# Designing a minibinder against a hydrogenase 3 maturation protease

The target is a hydrogenase 3 maturation protease from the Bacillota, and the binder is an 89-residue helical minibinder. Everything that follows, structures and outcomes alike, is computed from a model's scoring of the interface, and nothing has been measured.

Target sequence: MSGLADFLAETLAGARVAVLGVGSELCRDDAAGLYAVARMEKEPGLAGLLLLSGGSAPETFTGAIKTFAPDVLFVVDAAYMDLPAGSFQLLPYEKAAGLSFSTHMLPLPLMMDYIRSECGCACYVVGIQPADTSQGIGMSPRVREGARRLAKMFGEAARKQLKTGN
Starting binder sequence: MKDIYEELKKEFPKKELAKLFGKIPDHFAKQREKAEGKSLEELLKLVEEEDNPPSKLVLLFFALNEVKDPKKAEEVKKEIVEVAREILK

This is the structural model for those sequences.
Amino acid sequence: MSGLADFLAETLAGARVAVLGVGSELCRDDAAGLYAVARMEKEPGLAGLLLLSGGSAPETFTGAIKTFAPDVLFVVDAAYMDLPAGSFQLLPYEKAAGLSFSTHMLPLPLMMDYIRSECGCACYVVGIQPADTSQGIGMSPRVREGARRLAKMFGEAARKQLKTGN
Amino acid sequence: MKDIYEELKKEFPKKELAKLFGKIPDHFAKQREKAEGKSLEELLKLVEEEDNPPSKLVLLFFALNEVKDPKKAEEVKKEIVEVAREILK
Repeated sequence: MSGLADFLAETLAGARVAVLGVGSELCRDDAAGLYAVARMEKEPGLAGLLLLSGGSAPETFTGAIKTFAPDVLFVVDAAYMDLPAGSFQLLPYEKAAGLSFSTHMLPLPLMMDYIRSECGCACYVVGIQPADTSQGIGMSPRVREGARRLAKMFGEAARKQLKTGN
Repeated sequence: MKDIYEELKKEFPKKELAKLFGKIPDHFAKQREKAEGKSLEELLKLVEEEDNPPSKLVLLFFALNEVKDPKKAEEVKKEIVEVAREILK
């Protein structure tokens, strides 16, 4: 069992959580964060989360995030982490700018600093390791499966809280 | 592009960075439309013609994303910091 799964179980148990997927469907595996959020929308147990597909312009969602007033924001993005394709891990958002691949123009940490200041929320990046971010539509199979596994991990963590009284 | 956030952190406290971001989001949609598909030279011309500091900052972010030459990148980063300081006055 990964440390991320335990972290998610604790976080989802008592916090208002938002998830923002970022990236571009036009650059192969750069769609990984978008696909993960789309899969989360279908996972049982996640209806209470604010799930946003930020695309290449995630800054346009700061108003919606502020209105929801999360305790925790997760940003899901493709990140070169020197791991096998489709692997994912939690990163401090300050480190994400050096590891992230994305077609959006605004540095994500600047946006996340604003949200943290306005909402008082904790902010995290979940990086998904890409294999191919060249121009083109369609994710590699390993990255698509990694994004699916991440979405399932969120759902399982949420459902685990409903089953335990302790 | 990735070290511009580190440069801004050196120059501005976190509270001021949050204030800076609060002033620019409405400008991104408009300037993205103008900036789409432009070369670095065309973007820098748009920067020169732009009189609104938040809009100019957004255009500079788009320009930095197109820069290949490290010396030019440093020039653009310096201008980003200068315009950010003007916005925060």

The site on the target is mostly helical. One stretch runs from Pro109 to Ser117, with Leu110, Met111, Asp113 and Tyr114 among its residues. Around it lie Glu59 and Thr62, then Glu94 and Ala97, and loop residues including Ser56, Ala57 and the run from His104 to Pro107. It is a greasy surface with acidic residues set into it.

In the starting model, the binder's helix 2 supplies many of the contacts. Its Phe21 reaches Leu106, Leu110, Met111 and Tyr114, while its Arg32 pairs with the target's Glu59. Helix 1 adds Tyr5, and helix 4 adds Phe61 and Phe62. Each step below makes one mutation in the best design so far, which we call the reference.

## Step 1: Y5F

Tyr5 sits on the binder's helix 1. In the reference it lies against the target's Pro109 and Leu110 and hydrogen-bonds to Asp113. Y5F keeps the aromatic ring and removes only the hydroxyl.

The mutant ranks worse, so the reference stands. The model gives no placement of Phe5 that we can trust, but the likely cost is the hydrogen bond to Asp113, which phenylalanine cannot make.

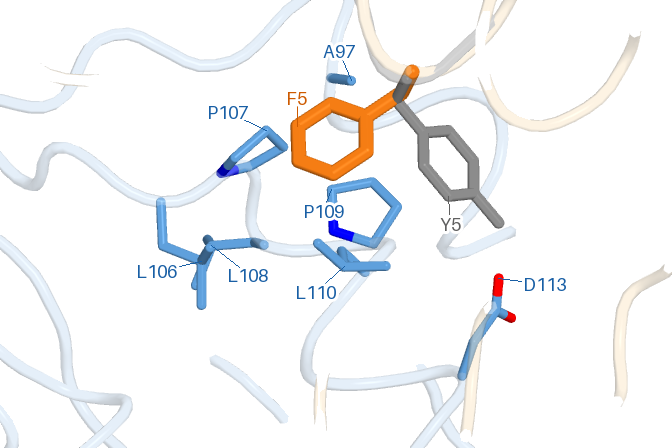
Y5F, with the old side chain in gray, the new one in orange and target residues, including Pro109, Leu110 and Asp113, in blue; the variant is laid onto the earlier design's pose. Here and below, any dashes link polar atoms that lie close in one sampled model; some don't hold up in repeat predictions, and the text doesn't count them.

## Step 2: G22L

Gly22 is on helix 2, next to Phe21, and has only a marginal contact with the target's Tyr114. G22L puts a bulky, greasy side chain where there was none.

This mutation is predicted to be harmful, and we keep the reference. Leu22 has no reliable modelled position. A plausible reading is that there is little room for extra bulk here.

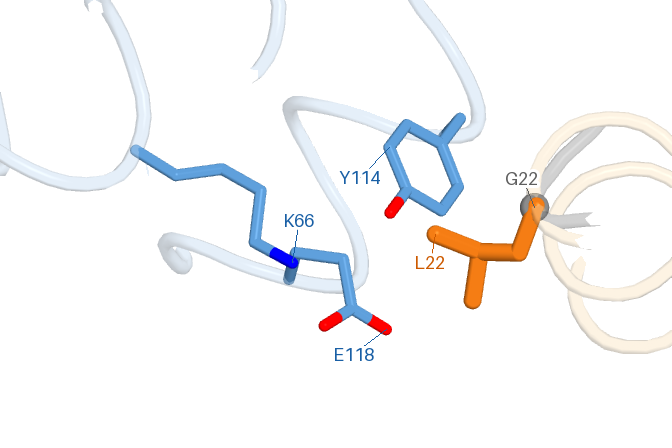
G22L, the variant laid onto the earlier design's pose, with target residues Lys66, Tyr114 and Glu118.

## Step 3: L17D

Leu17, also on helix 2, rests on the target's Leu110. L17D swaps a greasy side chain for a negatively charged one, with the target's Asp113 nearby.

By the score, the change is harmless: the mutant ranks about level with the reference, which is retained. Asp17 is not placed with confidence. Like charges would suggest a penalty, but none shows, and the contacts do not say why.

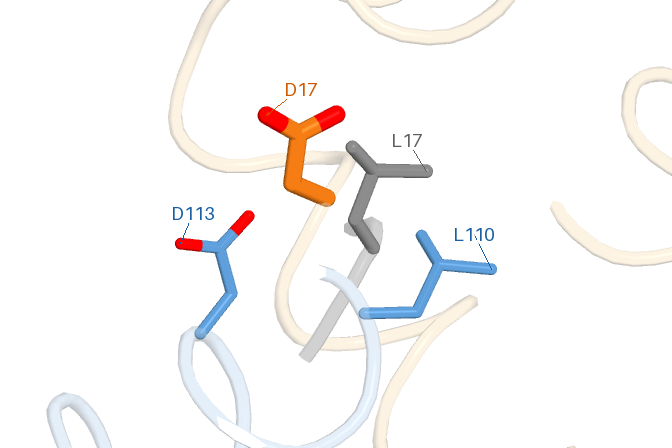
L17D, with target residues Leu110 and Asp113.

## Step 4: Y5K

Back to Tyr5, with its contacts to Pro109 and Leu110 and its hydrogen bond to Asp113. Y5K replaces the ring with a long, flexible, positively charged chain.

Predicted binding is weaker, and the reference does not change. No dependable pose emerges for Lys5. Its charge could in principle suit Asp113, yet that apparently does not make up for losing the aromatic ring against the greasy part of the site.

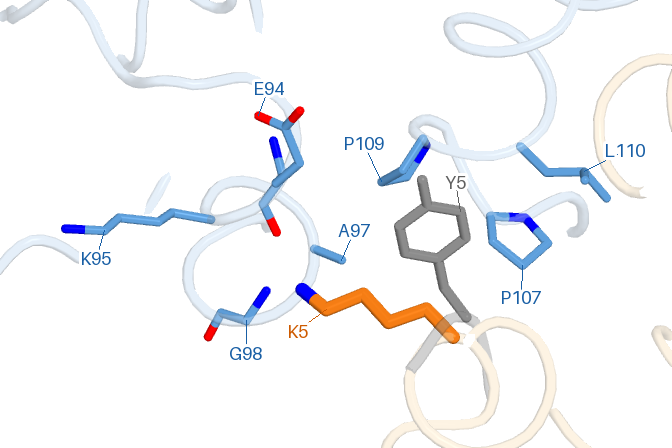
Y5K, the variant laid onto the earlier design's pose, with target residues including Glu94, Ala97, Pro109 and Leu110.

## Step 5: K2Y

Lys2 is in the loop before helix 1, where it lies against the target's Ala97 and Gly98. K2Y exchanges its charge for an aromatic ring.

The mutant is superior by the score, and it becomes the new reference. Curiously, Tyr2 makes no lasting contact with the target, so the contacts do not explain the gain.

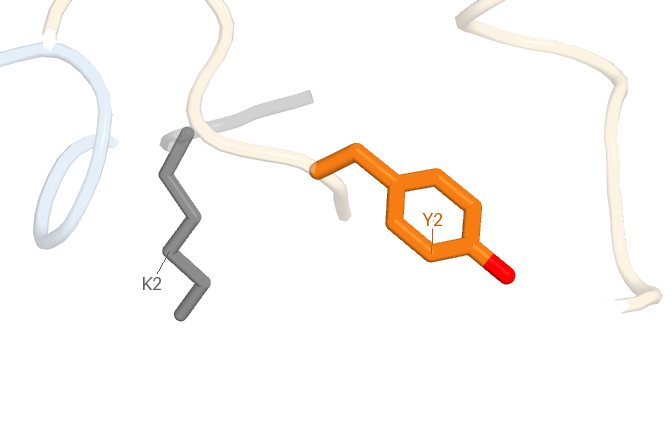
K2Y, the old binder laid onto the new pose, with no target residue close enough to be drawn.

## Step 6: F62Y

Phe62 is on helix 4. It touched the target's Met105 in the starting model, but in the present reference it has no stable contact. F62Y adds a hydroxyl to the ring.

The mutation is predicted to diminish binding, and it is not carried forward. Tyr62 has no well-defined position, and with so little contact before or after, the cause stays open.

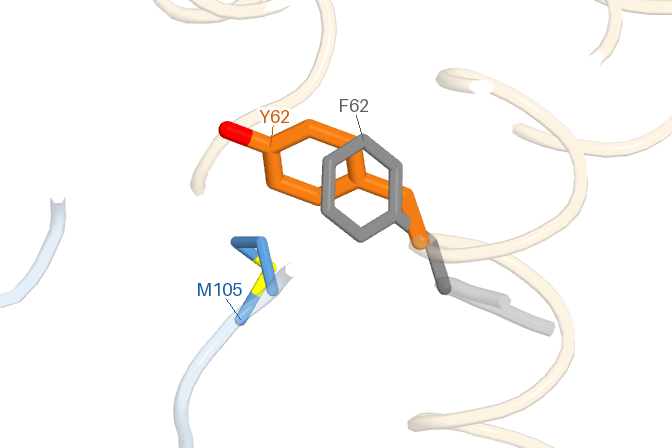
F62Y, with target residue Met105.

## Step 7: L17I

Leu17 still rests on the target's Leu110. L17I is a subtle change on paper: same size, still greasy, but branched closer to the backbone.

The drop is large, and the mutant ranks far worse than the reference, which stays. Ile17 is not confidently placed. Since L17D cost nothing, loss of greasy character cannot be the explanation, and the contacts offer no other.

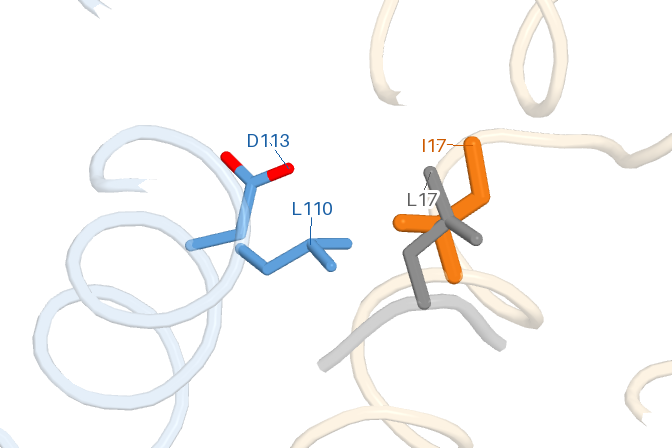
L17I, with target residues Leu110 and Asp113.

## Step 8: L17R

At the same position, Leu17 against Leu110, L17R brings in a long side chain with a positive charge.

This one ranks better and becomes the reference. Arg17 keeps the contact with Leu110 and gains one with Asp113, including a salt bridge. That opposite-charge pairing is the likely source of the predicted improvement.

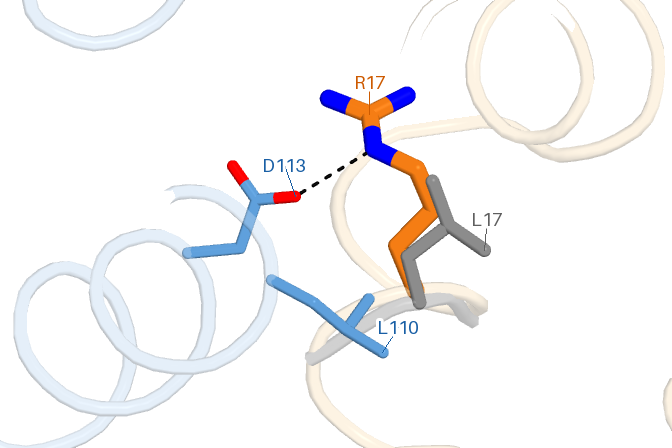
L17R, with target residues Leu110 and Asp113.

## Step 9: R32Y

Arg32 lies toward the end of helix 2. It contacts the target's Ala57 and Met105 and forms a salt bridge with Glu59. R32Y offers an aromatic ring instead of the charge.

Predicted binding is much weaker, and Arg32 remains in the reference. Tyr32 has no trustworthy pose. A neutral tyrosine cannot form a salt bridge with Glu59, which probably accounts for much of the loss.

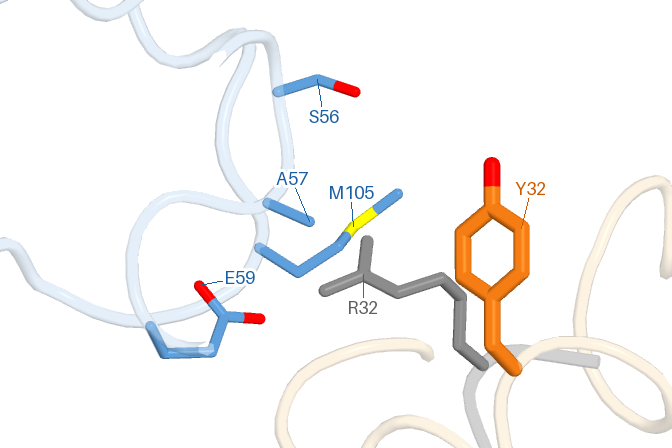
R32Y, with target residues Ser56, Ala57, Glu59 and Met105.

## Step 10: N65T

Asn65, on helix 4, sits at the edge of the interface, with only slight contact to the target's Thr103, His104 and Met105. N65T trades it for a smaller polar residue.

The score hardly moves, so the mutation counts as harmless and the reference is unchanged. Thr65 retains only a faint contact with Thr103. With so little at stake in either version, a flat result is unsurprising.

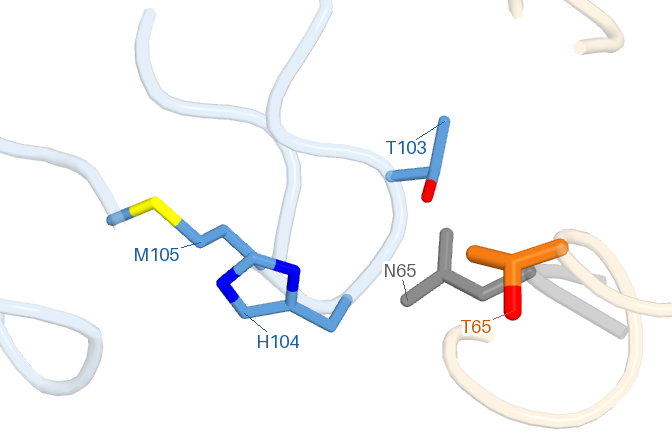
N65T, with target residues Thr103, His104 and Met105.

## Step 11: F21Q

Phe21 is the most widely connected side chain on helix 2, touching the target's Glu59, Thr62, Leu106, Leu110, Met111 and Tyr114. F21Q replaces its ring with a polar amide.

The mutant is far inferior by the score, and Phe21 stays. Gln21 is not reliably positioned. The simplest inference is that a polar side chain is a poor substitute for a large greasy one among Leu106, Leu110 and Met111.

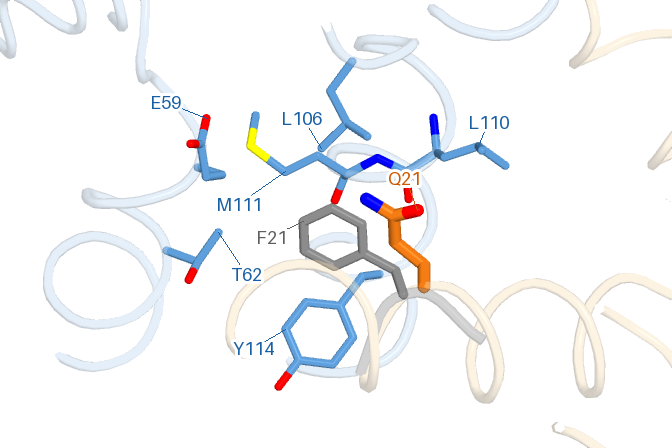
F21Q, with target residues Glu59, Thr62, Leu106, Leu110, Met111 and Tyr114.

## Step 12: Y5K

Y5K returns, now in a reference that carries Tyr2 and Arg17. Here Tyr5 touches the target's Glu94 as well as Pro109 and Leu110, and still hydrogen-bonds to Asp113.

The mutant again ranks below the reference, this time by a wide margin, and is dropped. Lys5 once more lacks a settled pose. As before, losing the aromatic ring is the likely cost, even with acidic Glu94 and Asp113 close by.

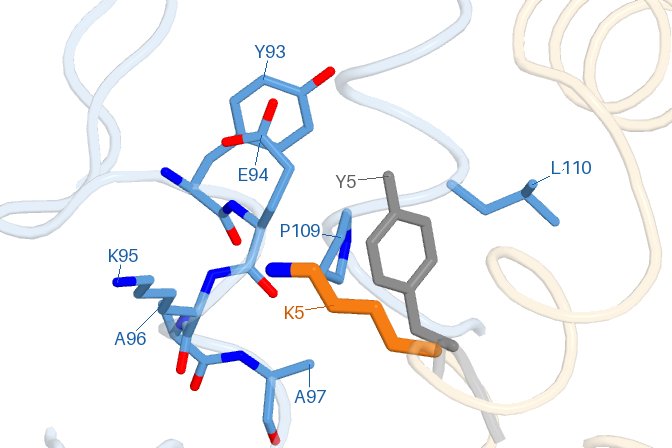
Y5K, the variant laid onto the earlier design's pose, with target residues including Glu94, Ala97, Pro109 and Leu110.

## Step 13: M1Y

Met1 begins the chain, in the loop before helix 1, and has no consistent contact with the target. M1Y introduces an aromatic ring there.

The mutation is predicted to be harmful, and the reference holds. Tyr1 finds no firm contact either. Elsewhere, the binder's Arg32 loses its contact with the target's Ala57, though whether that causes the drop is unclear.

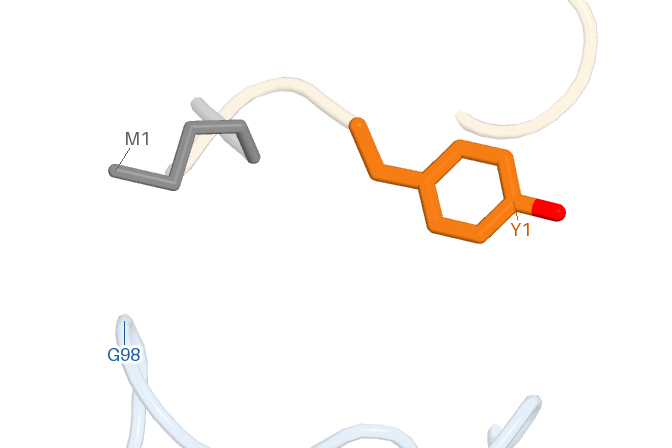
M1Y, with target residue Gly98.

## Step 14: A18F

Ala18 is on helix 2, beside Arg17, just grazing the target's Asp113, Tyr114 and Ser117. A18F puts a large ring in place of a methyl group.

It ranks far worse, and Ala18 is kept. The model is unsure where Phe18 goes. Sheer size is the likely problem, since a small residue already sits close to the target here.

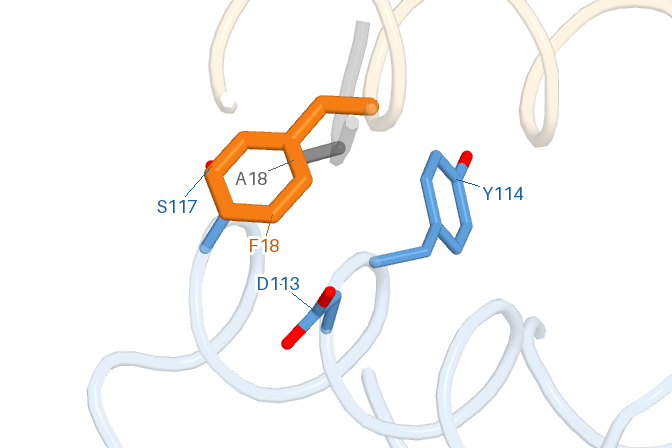
A18F, with target residues Asp113, Tyr114 and Ser117.

## Step 15: P25K

Pro25 lies within helix 2 and makes no steady contact with the target. P25K provides a longer, positively charged side chain.

Predicted binding is far stronger, and the mutant becomes the reference. Lys25 now lies against the target's Tyr114, and this added contact may contribute to the gain.

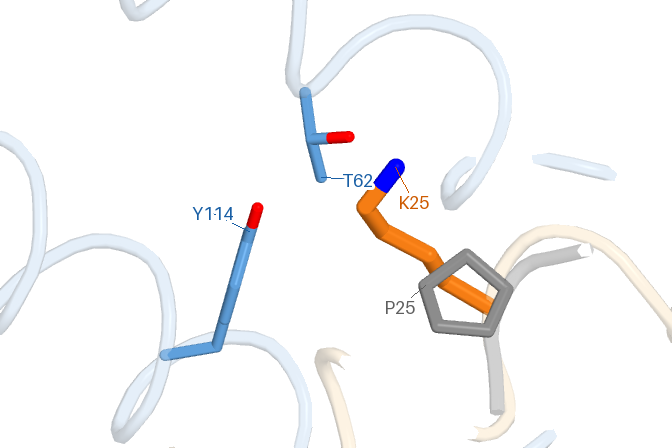
P25K, with target residues Thr62 and Tyr114.

## Step 16: A29R

Ala29, further along helix 2, has a light contact with the target's Glu59. A29R adds length and positive charge.

The result is neutral: the mutant scores about the same, and the reference is kept. Arg29 only grazes Glu59 and Thr60. Elsewhere, the binder's Asp3 gains a contact with Ala97 while Phe21 loses one with Leu106, a mixed exchange that fits a flat outcome.

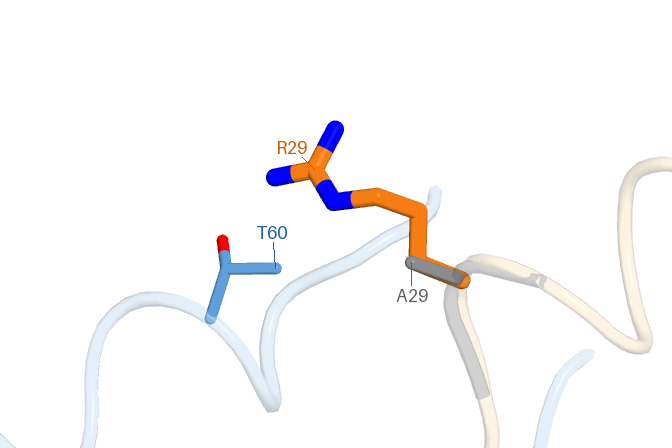
A29R, with target residue Thr60.

## The overall best design

The best design is the reference from step 15, carrying K2Y, L17R and P25K. It ranks far better than the starting binder, and its modelled interface is confident.

Final binder sequence: MYDIYEELKKEFPKKERAKLFGKIKDHFAKQREKAEGKSLEELLKLVEEEDNPPSKLVLLFFALNEVKDPKKAEEVKKEIVEVAREILK

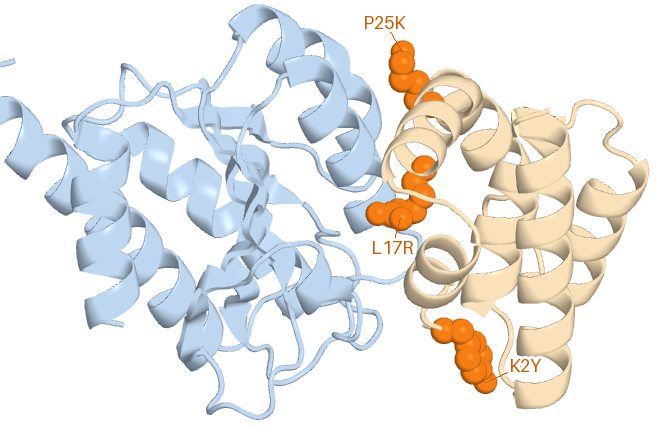
The whole final complex, target in pale blue and binder in pale orange, with the side chains that differ from the start as orange spheres.

## What this target wants from a binder

The predictions favor a binder whose helix 2 combines greasy and positively charged side chains. Position 21 wants a large greasy residue against Leu106, Leu110, Met111 and Tyr114; glutamine fails there. Position 32 wants arginine to pair with Glu59, and tyrosine does not replace it. At position 17, arginine does best, probably through Asp113. Aspartate is tolerated and isoleucine is strongly disfavored, so that position does not follow a simple rule. Lysine at 25 is a clear gain over proline.

On helix 1, position 5 wants tyrosine in full: losing the hydroxyl hurts, and so does swapping the ring for lysine, in two different references.

Avoid bulk at positions 18 and 22, where phenylalanine and leucine respectively are predicted to hurt. Positions 29 and 65 look permissive for the single changes tried. Tyrosine helps at position 2 but hurts at 1 and 62, and the contacts explain none of these three results, so treat them as observations rather than principles. Phe28 and Phe61 also touch the target in the final model, but neither was varied, so their importance remains untested.